# Reshaping a minibinder's interface with a Streptococcus suis DUF4304 protein

The target was a DUF4304 domain-containing protein from Streptococcus suis: MESKEFKKIVSEVLLQNGFTIKHRKYCLEDDSLIVFINFQKSNFSNSYYINYYFMIKSLHSKIQKLVIKDKDFEGRIHHYTLSGKTSGDFNLDEVYHEDIKYSIQKGIDKKLNQHLMKE

The starting design was a 93-residue minibinder: NLVQDLGKTIVRIVRSFMDNGVSIKDGVKELKKKYKKVEKKIKKKVSGKNVKKTLKEMKKLAIEVLEILKRIFKNASKELQKLLDKLLDIVKS

A model of the two together, with the target as the first chain:
């Protein structure tokens, strides 16, 4: 799978779940909290890591940019295959469209969405 | 900023706990020590008529941070929830 296609699939799931593009980042936000997404390319394989970062608004005086160094907490959306395998990376040589969608939706549901915004 | 110091310390303690860098007992001890230190700084650096207000703002912000963390880590380990509850007890005392 090409990087552009992978990023498109991830983007579609994020946007469908209320993420918006702010400061060139996919962001989910409420009155107290910002979460933003980073696509990290692996140096060792044809893989991506999908990292998320939380910023507690009251601990930052003015937020003009969403940069990783300003994070309060971080985590990672894991790759879950429909066959039951789990990994920290999305290896583009072996990913499937359905597994990507499942993994991102599961990460949103379990780690992000129920904490920030109600449906 | 003195009002944010306690909240930032709470974030640091929780990150360290999650990285196995501090125990619950040591995290509690660290927050108690920091609370006293920041309280002394506020009493020294803030005008006497504003000391009570500034301490109240610091406490309110720290409570807000802890409630946000309880929300973020709702489904995390029982030990993390225990730490957050103990830190909240310190700040509310």
């Amino acid at each position: 799978m090409e990087s552009k296609e992978f990023k498109k699939i991830v983007s579609e799931v994020l946007l469908q779940n209320g993420f918006t593009i702010k400061h060139r980042k996919y962001c989910l936000e409420d009155d107290s909290l910002i979460v933003f997404i980073n696509f990290q390319k692996s140096n060792f394989s044809n893989s991506y890591y999908i990292n998320y970062y939380f910023m507690i608004k009251s601990l930052h005086s003015k937020i003009q940019k969403l940069v990783i160094k300003d994070k309060d907490f971080e985590g990672r959306i894991h790759h879950y295959t429909l066959s039951g395998k789990t990994s920290g990376d999305f290896n583009l040589d072996e990913v499937y469209h359905e597994d990507i969608k499942y993994s991102i939706q599961k990460g949103i549901d379990k780690k992000l969405n129920q904490h920030l915004m109600k449906e | 900023n003195l009002v944010q110091d306690l909240g930032k310390t709470i974030v640091r303690i929780v990150r360290s706990f999650m990285d196995n860098g501090v125990s619950i007992k040591d995290g509690v001890k660290e927050l108690k020590k920091k609370y006293k230190k920041v309280e002394k700084k506020i009493k020294k650096k803030v005008s006497g008529k504003n000391v009570k207000k500034t301490l109240k703002e610091m406490k309110k912000l720290a409570i807000e941070v802890l409630e946000i963390l309880k929300r973020i880590f709702k489904n995390a380990s029982k030990e993390l929830q225990k730490l957050l509850d103990k830190l909240l007890d310190i700040v509310k005392s």

The site centered on the target's strand residues Leu33, Phe54, Ile56 and Phe73, bordered by Asp30 and the helical residues Ser58, Leu59 and His115. The binder covered it with helices 1 and 3. Both chains had a phenylalanine at position 73, and these lay against each other.

All structures and effects on binding here were computed, so they are plausible estimates rather than measurements. Each design was made from, and compared with, the best one so far, called the parent.

## The hydrophobic center

The first design, G7M/I72Y, was expected to reduce affinity sharply. On helix 3, Ile72 had rested against target Leu33 and Phe54, with a backbone hydrogen bond to His115. Tyrosine gave these up and lay against target Leu116. On helix 1, Met7 reached target Leu59, while binder Gln4 lost its hold on target Ser58 and Leu59. Either disturbance could have been responsible.

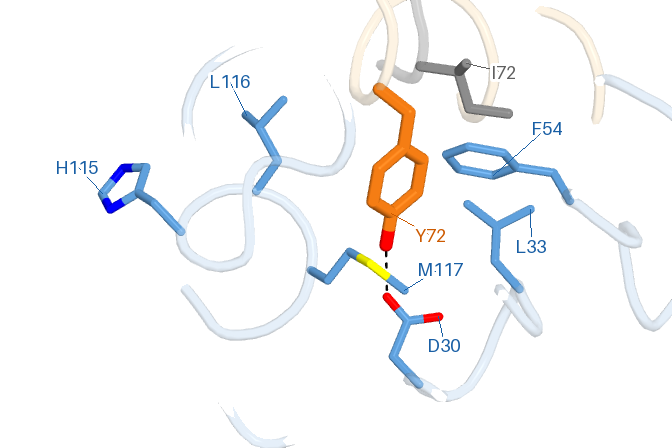
The I72Y swap near target Leu33, Phe54, His115 and Leu116, with the old side chain in gray, the new one in orange and target residues in blue. Dashes in these pictures mark polar contacts in a single prediction; the discussion ignores those that don't recur across predictions.

With I72W/N75Y, predicted affinity hardly moved, and the parent stayed. Tryptophan kept the contacts of Ile72 and extended over target Leu112, His115 and Leu116, while Tyr75 only grazed the target. Binder Arg71, however, lost its salt bridge to target Asp30 and a hydrogen bond to the His115 backbone. A large ring could therefore fit at position 72, though the polar losses may have offset its extra packing.

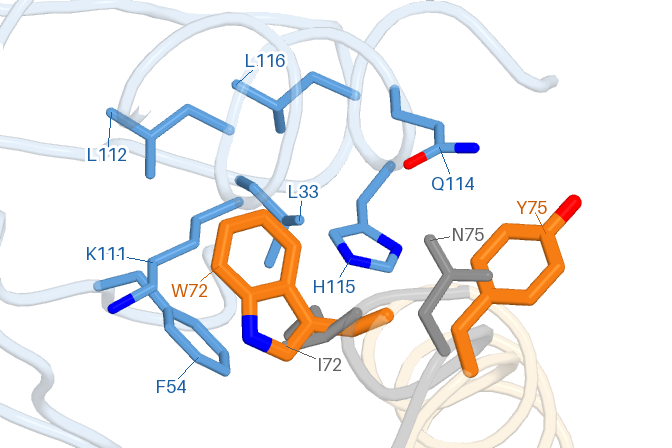
The I72W/N75Y swaps with target Leu33, Phe54, Leu112, Gln114, His115 and Leu116.

I68Y/I72R brought a large drop in expected affinity. Tyr68 stayed on target Ile56 and exchanged Ser32 for Leu33. Arg72 left target Leu33 and Phe54 for Phe73 and His115. Binder Met18 also came off target Phe73, and Arg71 lost its salt bridge. A charged side chain was probably a poor substitute for isoleucine on this oily surface, where little could repay the cost of shedding its water.

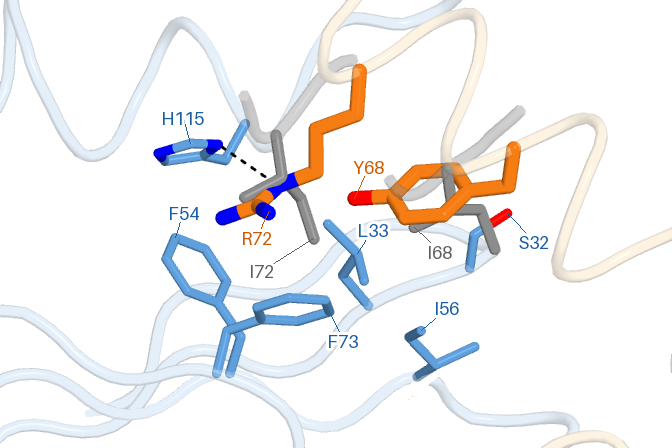
The I68Y/I72R swaps among target Ser32, Leu33, Phe54, Ile56, Phe73 and His115.

The next design, V11A/F73H, was expected to reduce affinity. Binder Val11 had touched target Asp72 and Phe73, but alanine reached only the latter. Histidine merely brushed the target ring that binder Phe73 had leaned on. Both swaps withdrew nonpolar surface from the same area, a likely reason for the decline.

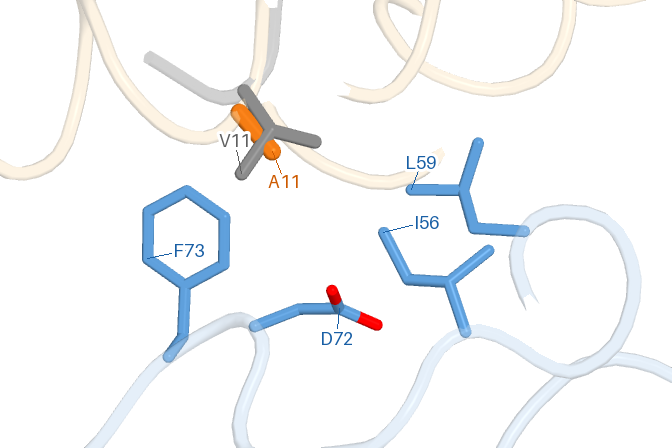
The V11A swap facing target Ile56, Leu59, Asp72 and Phe73.

## The polar rim

Predicted affinity fell with R15Y/R71F. Tyr15 stayed against target Phe73 but lacked arginine's hydrogen bond to the Asp72 backbone. Phe71 lay on target His115 and Leu116, its backbone now bonded to Asn113, and it could not form the salt bridge to Asp30. Trading polar links for rings may have been costly, although I72W/N75Y had lost the same salt bridge without a net penalty.

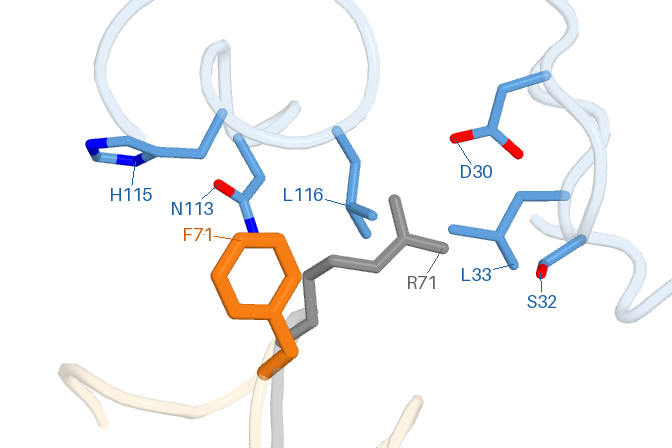
The R71F swap beside target Asp30, Asn113, His115 and Leu116.

E64Q/N75S was expected to leave affinity about the same and was not kept. Binder Glu64 had only skimmed target Ser32 and Ser58, and glutamine made no lasting contact. Ser75, like the asparagine before it, hovered near target Gln114. Neither position seemed to have had much to lose.

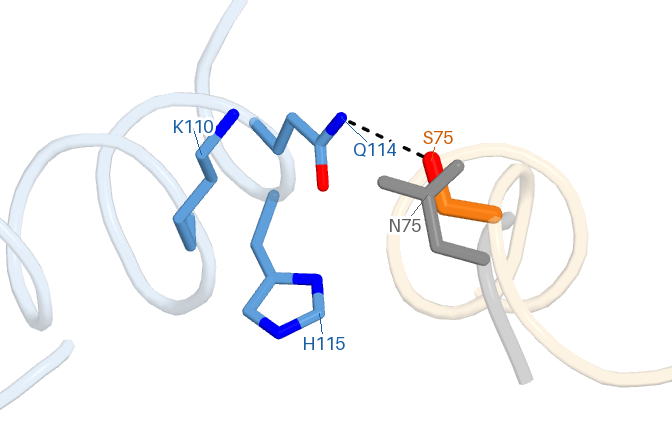
The N75S swap near target Lys110, Gln114 and His115.

## Around target Phe73

For L61F/F73Y, the prediction was a steep loss of affinity. Leu61 had lightly touched target Ser58 and Leu59, and phenylalanine grazed only Ser58. Tyr73 still sat against target Phe73. These small differences did not explain the result. A buried hydroxyl without a partner, or crowding within the binder, remained possibilities.

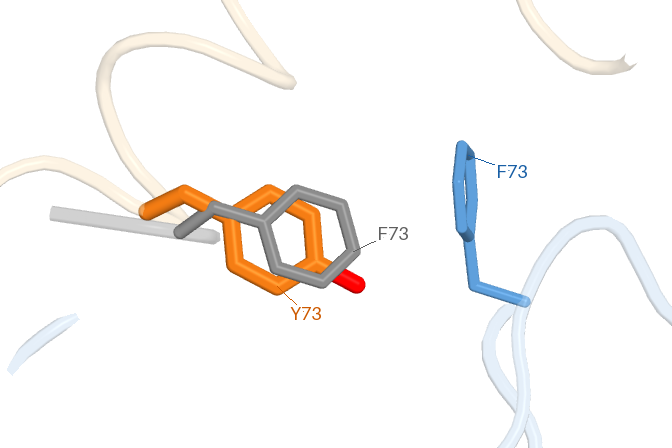
The binder's F73Y swap opposite target Phe73.

G7W/R15W was expected to reduce affinity greatly. In the parent, Gly7 had sat close to target Leu59, while Arg15 bonded to the backbone of target Asp72 and lay along Phe73. The new design could not be placed reliably on the target, so its contacts were unknown. Tryptophan may simply have needed more room than was available, particularly in place of glycine.

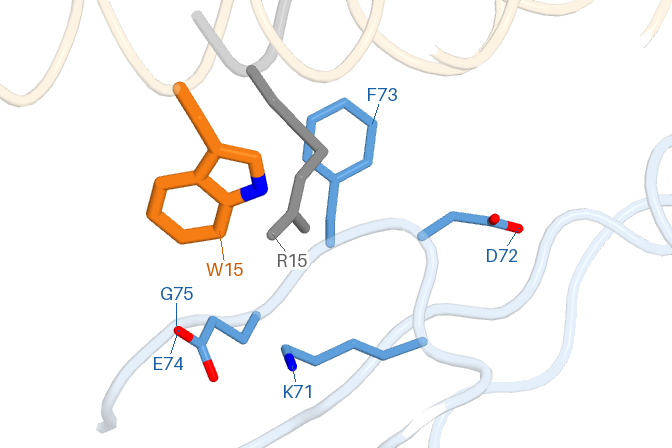
The R15W swap with target Lys71, Asp72, Phe73 and Glu74.

## The edges at target Ser58 and Gln114

K8R/E64K made no appreciable difference to predicted affinity, so the parent remained. Arg8 preserved lysine's contact with target Leu59 and added a hydrogen bond to its backbone. Lys64 only brushed target Ser32, despite the reversed charge. An added hydrogen bond at an edge often yields little, because water can satisfy the same groups.

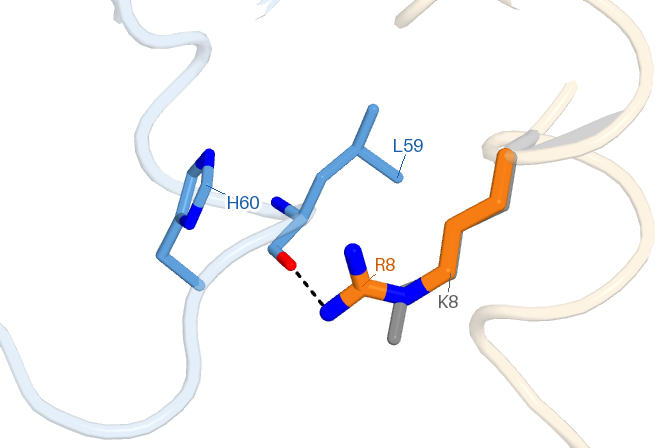
The K8R swap next to target Leu59 and His60.

L61I/E64N was expected to enhance affinity, and this design became the parent. Both helix 3 positions had made only glancing contact with target Ser58. Now Ile61 settled against it and Asn64 hydrogen-bonded to it. Elsewhere, binder Arg15 gained a salt bridge to target Glu74. A branched aliphatic group and a short amide apparently suited the small serine, though their contributions could not be separated.

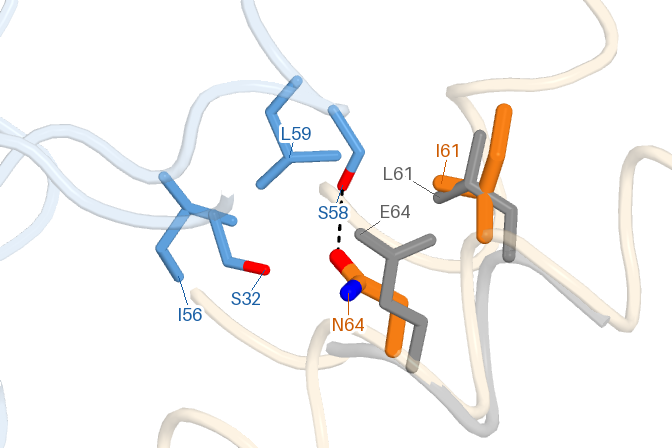
The L61I/E64N swaps with target Ser32, Ile56, Ser58 and Leu59.

On this parent, N64K/K74R lowered the expected affinity. Lysine lost Asn64's hydrogen bond to target Ser58. Arg74, in a binder loop, gained packing and a bond to the backbone of target Gln114, but binder Met18 and Ile72 slipped off target Phe73 and Phe54, respectively. Lysine had been tolerated in place of Glu64, perhaps because there had been no Ser58 bond to lose then.

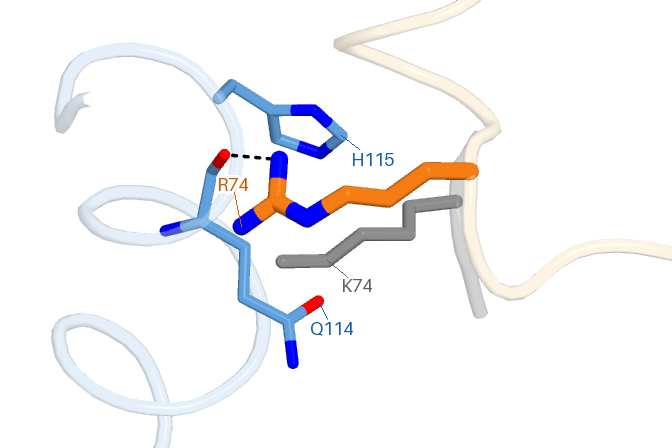
The K74R swap beside target Gln114 and His115.

## Across the target's strands

I68V/L69T raised predicted affinity, and both swaps were carried forward with L61I/E64N. The shorter Val68 remained on target Leu33 and Ile56 while releasing Ser32. Thr69 met target Phe73, as leucine had, and the salt bridge from binder Arg15 to target Glu74 disappeared. The contacts offered no clear reason for the gain. Smaller side chains might have let helix 3 sit more comfortably on the strands.

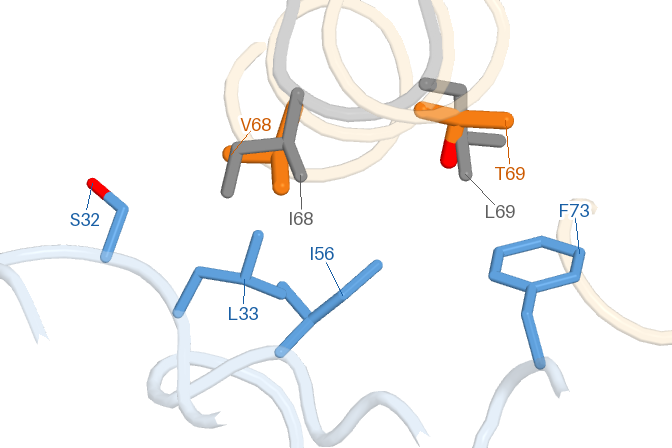
The I68V/L69T swaps over target Ser32, Leu33, Ile56 and Phe73.

A large reduction in affinity was expected from V11M/I72L. Met11 kept valine's contacts and also reached target Ile56 and Leu59. Leu72 retained target Leu33, Phe54 and Phe73 and added packing against His115. The contacts alone would have suggested a gain. One possibility was that the long, flexible methionine crowded the interface, and another that leucine's different branching fitted less well.

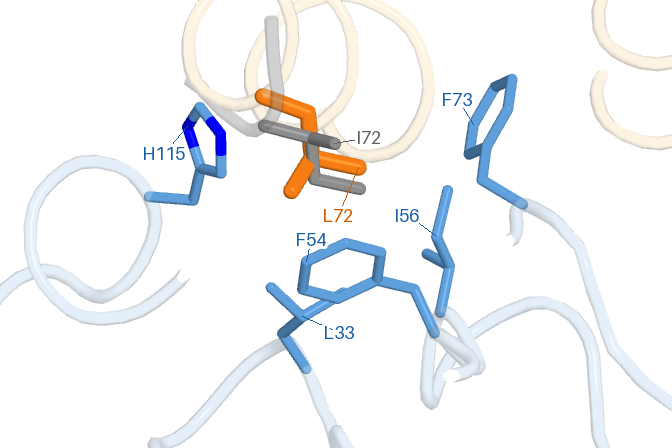
The I72L swap among target Leu33, Phe54, Ile56, Phe73 and His115.

## Along binder helix 1

Q4A/R15L left expected affinity essentially unchanged and was set aside. Ala4 lost glutamine's hydrogen bond to the backbone of target Ser58 and most of its contact with Leu59. Leu15 stayed on target Phe73 while removing a positive charge near target Lys71. Relief of that repulsion may have balanced the loss, or neither change mattered much.

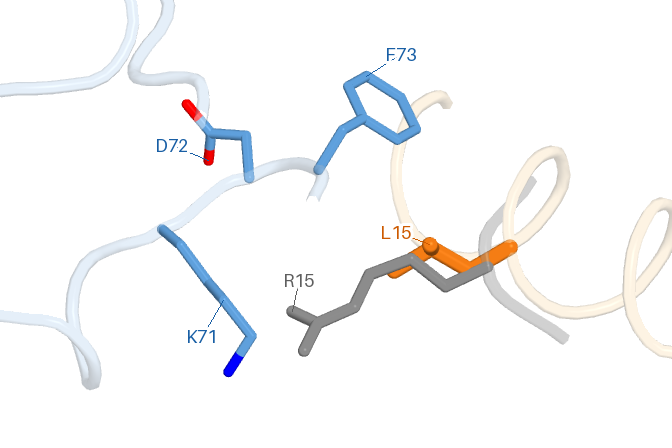
The R15L swap near target Lys71, Asp72 and Phe73.

Q4Y/G7S was predicted to bind about as well as the parent, which was retained. Tyr4 kept contact with target Leu59 without the bond to Ser58. Ser7 also rested on Leu59, and binder Ile72 picked up target Ile56. Together with the preceding design, this suggested that Gln4's hydrogen bond was dispensable. Position 7 evidently had room for a small side chain.

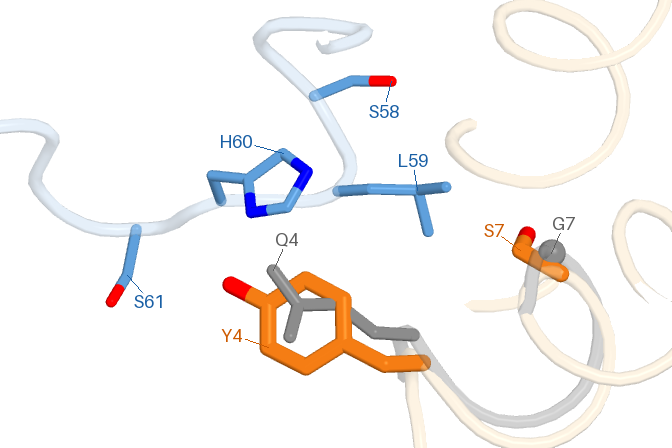
The Q4Y/G7S swaps alongside target Ser58, Leu59, His60 and Ser61.

Little change in affinity was expected from V11I/N75R, and it was not adopted. Ile11 added target Leu59 to valine's contacts. Arg75 lost the hydrogen bond that Asn75 made to target Gln114 in this parent, and binder Arg71 lost one to the backbone of target His115. Isoleucine was perhaps tolerated at position 11 because it branches next to the backbone, as valine does.

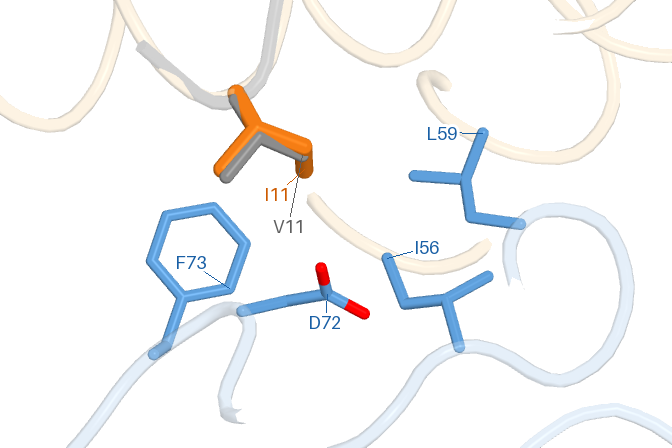
The V11I swap facing target Ile56, Leu59, Asp72 and Phe73.

## Binder helix 3 over target Ile56 and Phe73

V65F/F73W was expected to reduce affinity severely. The larger residues kept their predecessors' partners, Phe65 on target Ile56 and Leu59 and Trp73 on target Phe73. Yet binder Gln4 came away from target Ser58 and Leu59, and the backbone of binder Arg71 lost its bond to target His115. Losses on both helices suggested that the added bulk had wedged the binder out of position.

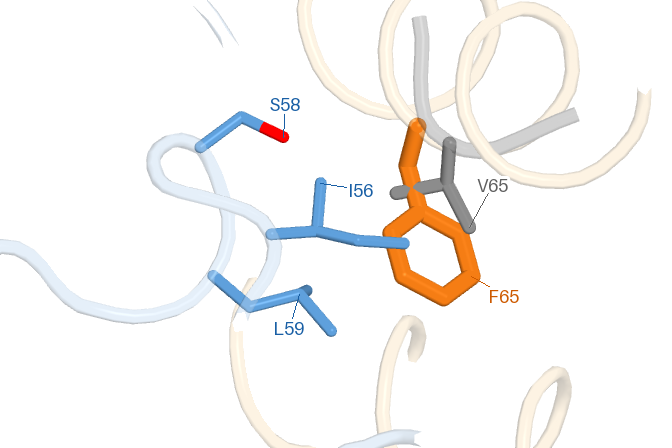
The V65F swap with target Ile56, Ser58 and Leu59.

With T69I/I90V, predicted affinity stayed level and the parent was kept. Ile69 touched target Phe73 as threonine had, while position 90, on helix 4, made no lasting target contact before or after. Binder Arg15 regained its salt bridge to target Glu74, and Arg71 exchanged its hydrogen bonds to target His115 for contact with Glu119. Threonine's hydroxyl thus appeared unnecessary.

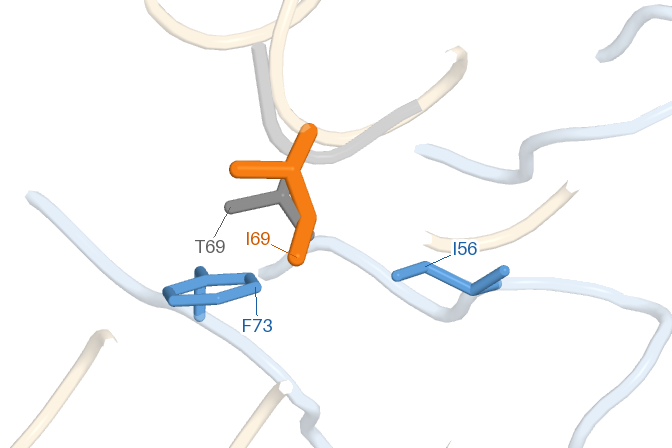
The T69I swap beside target Ile56 and Phe73.

## The whole interface

The best design overall carried L61I/E64N/I68V/L69T. It had a confidently modelled interface and was expected to bind more tightly than the starting design.

Its sequence was: NLVQDLGKTIVRIVRSFMDNGVSIKDGVKELKKKYKKVEKKIKKKVSGKNVKKTLKEMKKIAINVLEVTKRIFKNASKELQKLLDKLLDIVKS

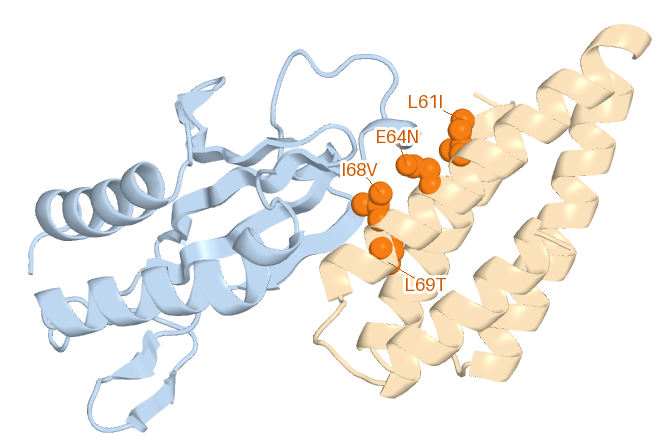
The final complex, with the target in pale blue, the binder in pale orange and side chains that differ from the start as orange spheres.

The predictions favored a closely fitted, mostly nonpolar face over the target's strands. Binder Val11, Val14, Met18, Thr69 and Phe73 surrounded target Phe73, while binder Val65, Val68 and Ile72 covered target Leu33, Phe54, Ile56 and Leu59. Compact, branched residues suited this face: valine or isoleucine at 11, valine at 65 and 68, threonine or isoleucine at 69, and isoleucine at 72, where tryptophan was also tolerated. Binder position 73 was best left as phenylalanine, since every design replacing it fared worse.

At the rim, the predictions favored Ile61 together with the short amide of Asn64 against target Ser58, and keeping Arg71 near target Asp30 and His115. Binder positions 4, 8 and 75 accepted substitutions with little effect, and position 15 accepted leucine.

The predictions argued against large side chains at binder position 7, alanine or methionine at 11, aromatic rings at 15, 61, 65, 68 or 71, and tyrosine, arginine or leucine at 72. Because the swaps came in pairs, each of these cautions was an inference from a shared outcome. Overall, modest adjustments of shape along helix 3 did more for predicted affinity than added bulk.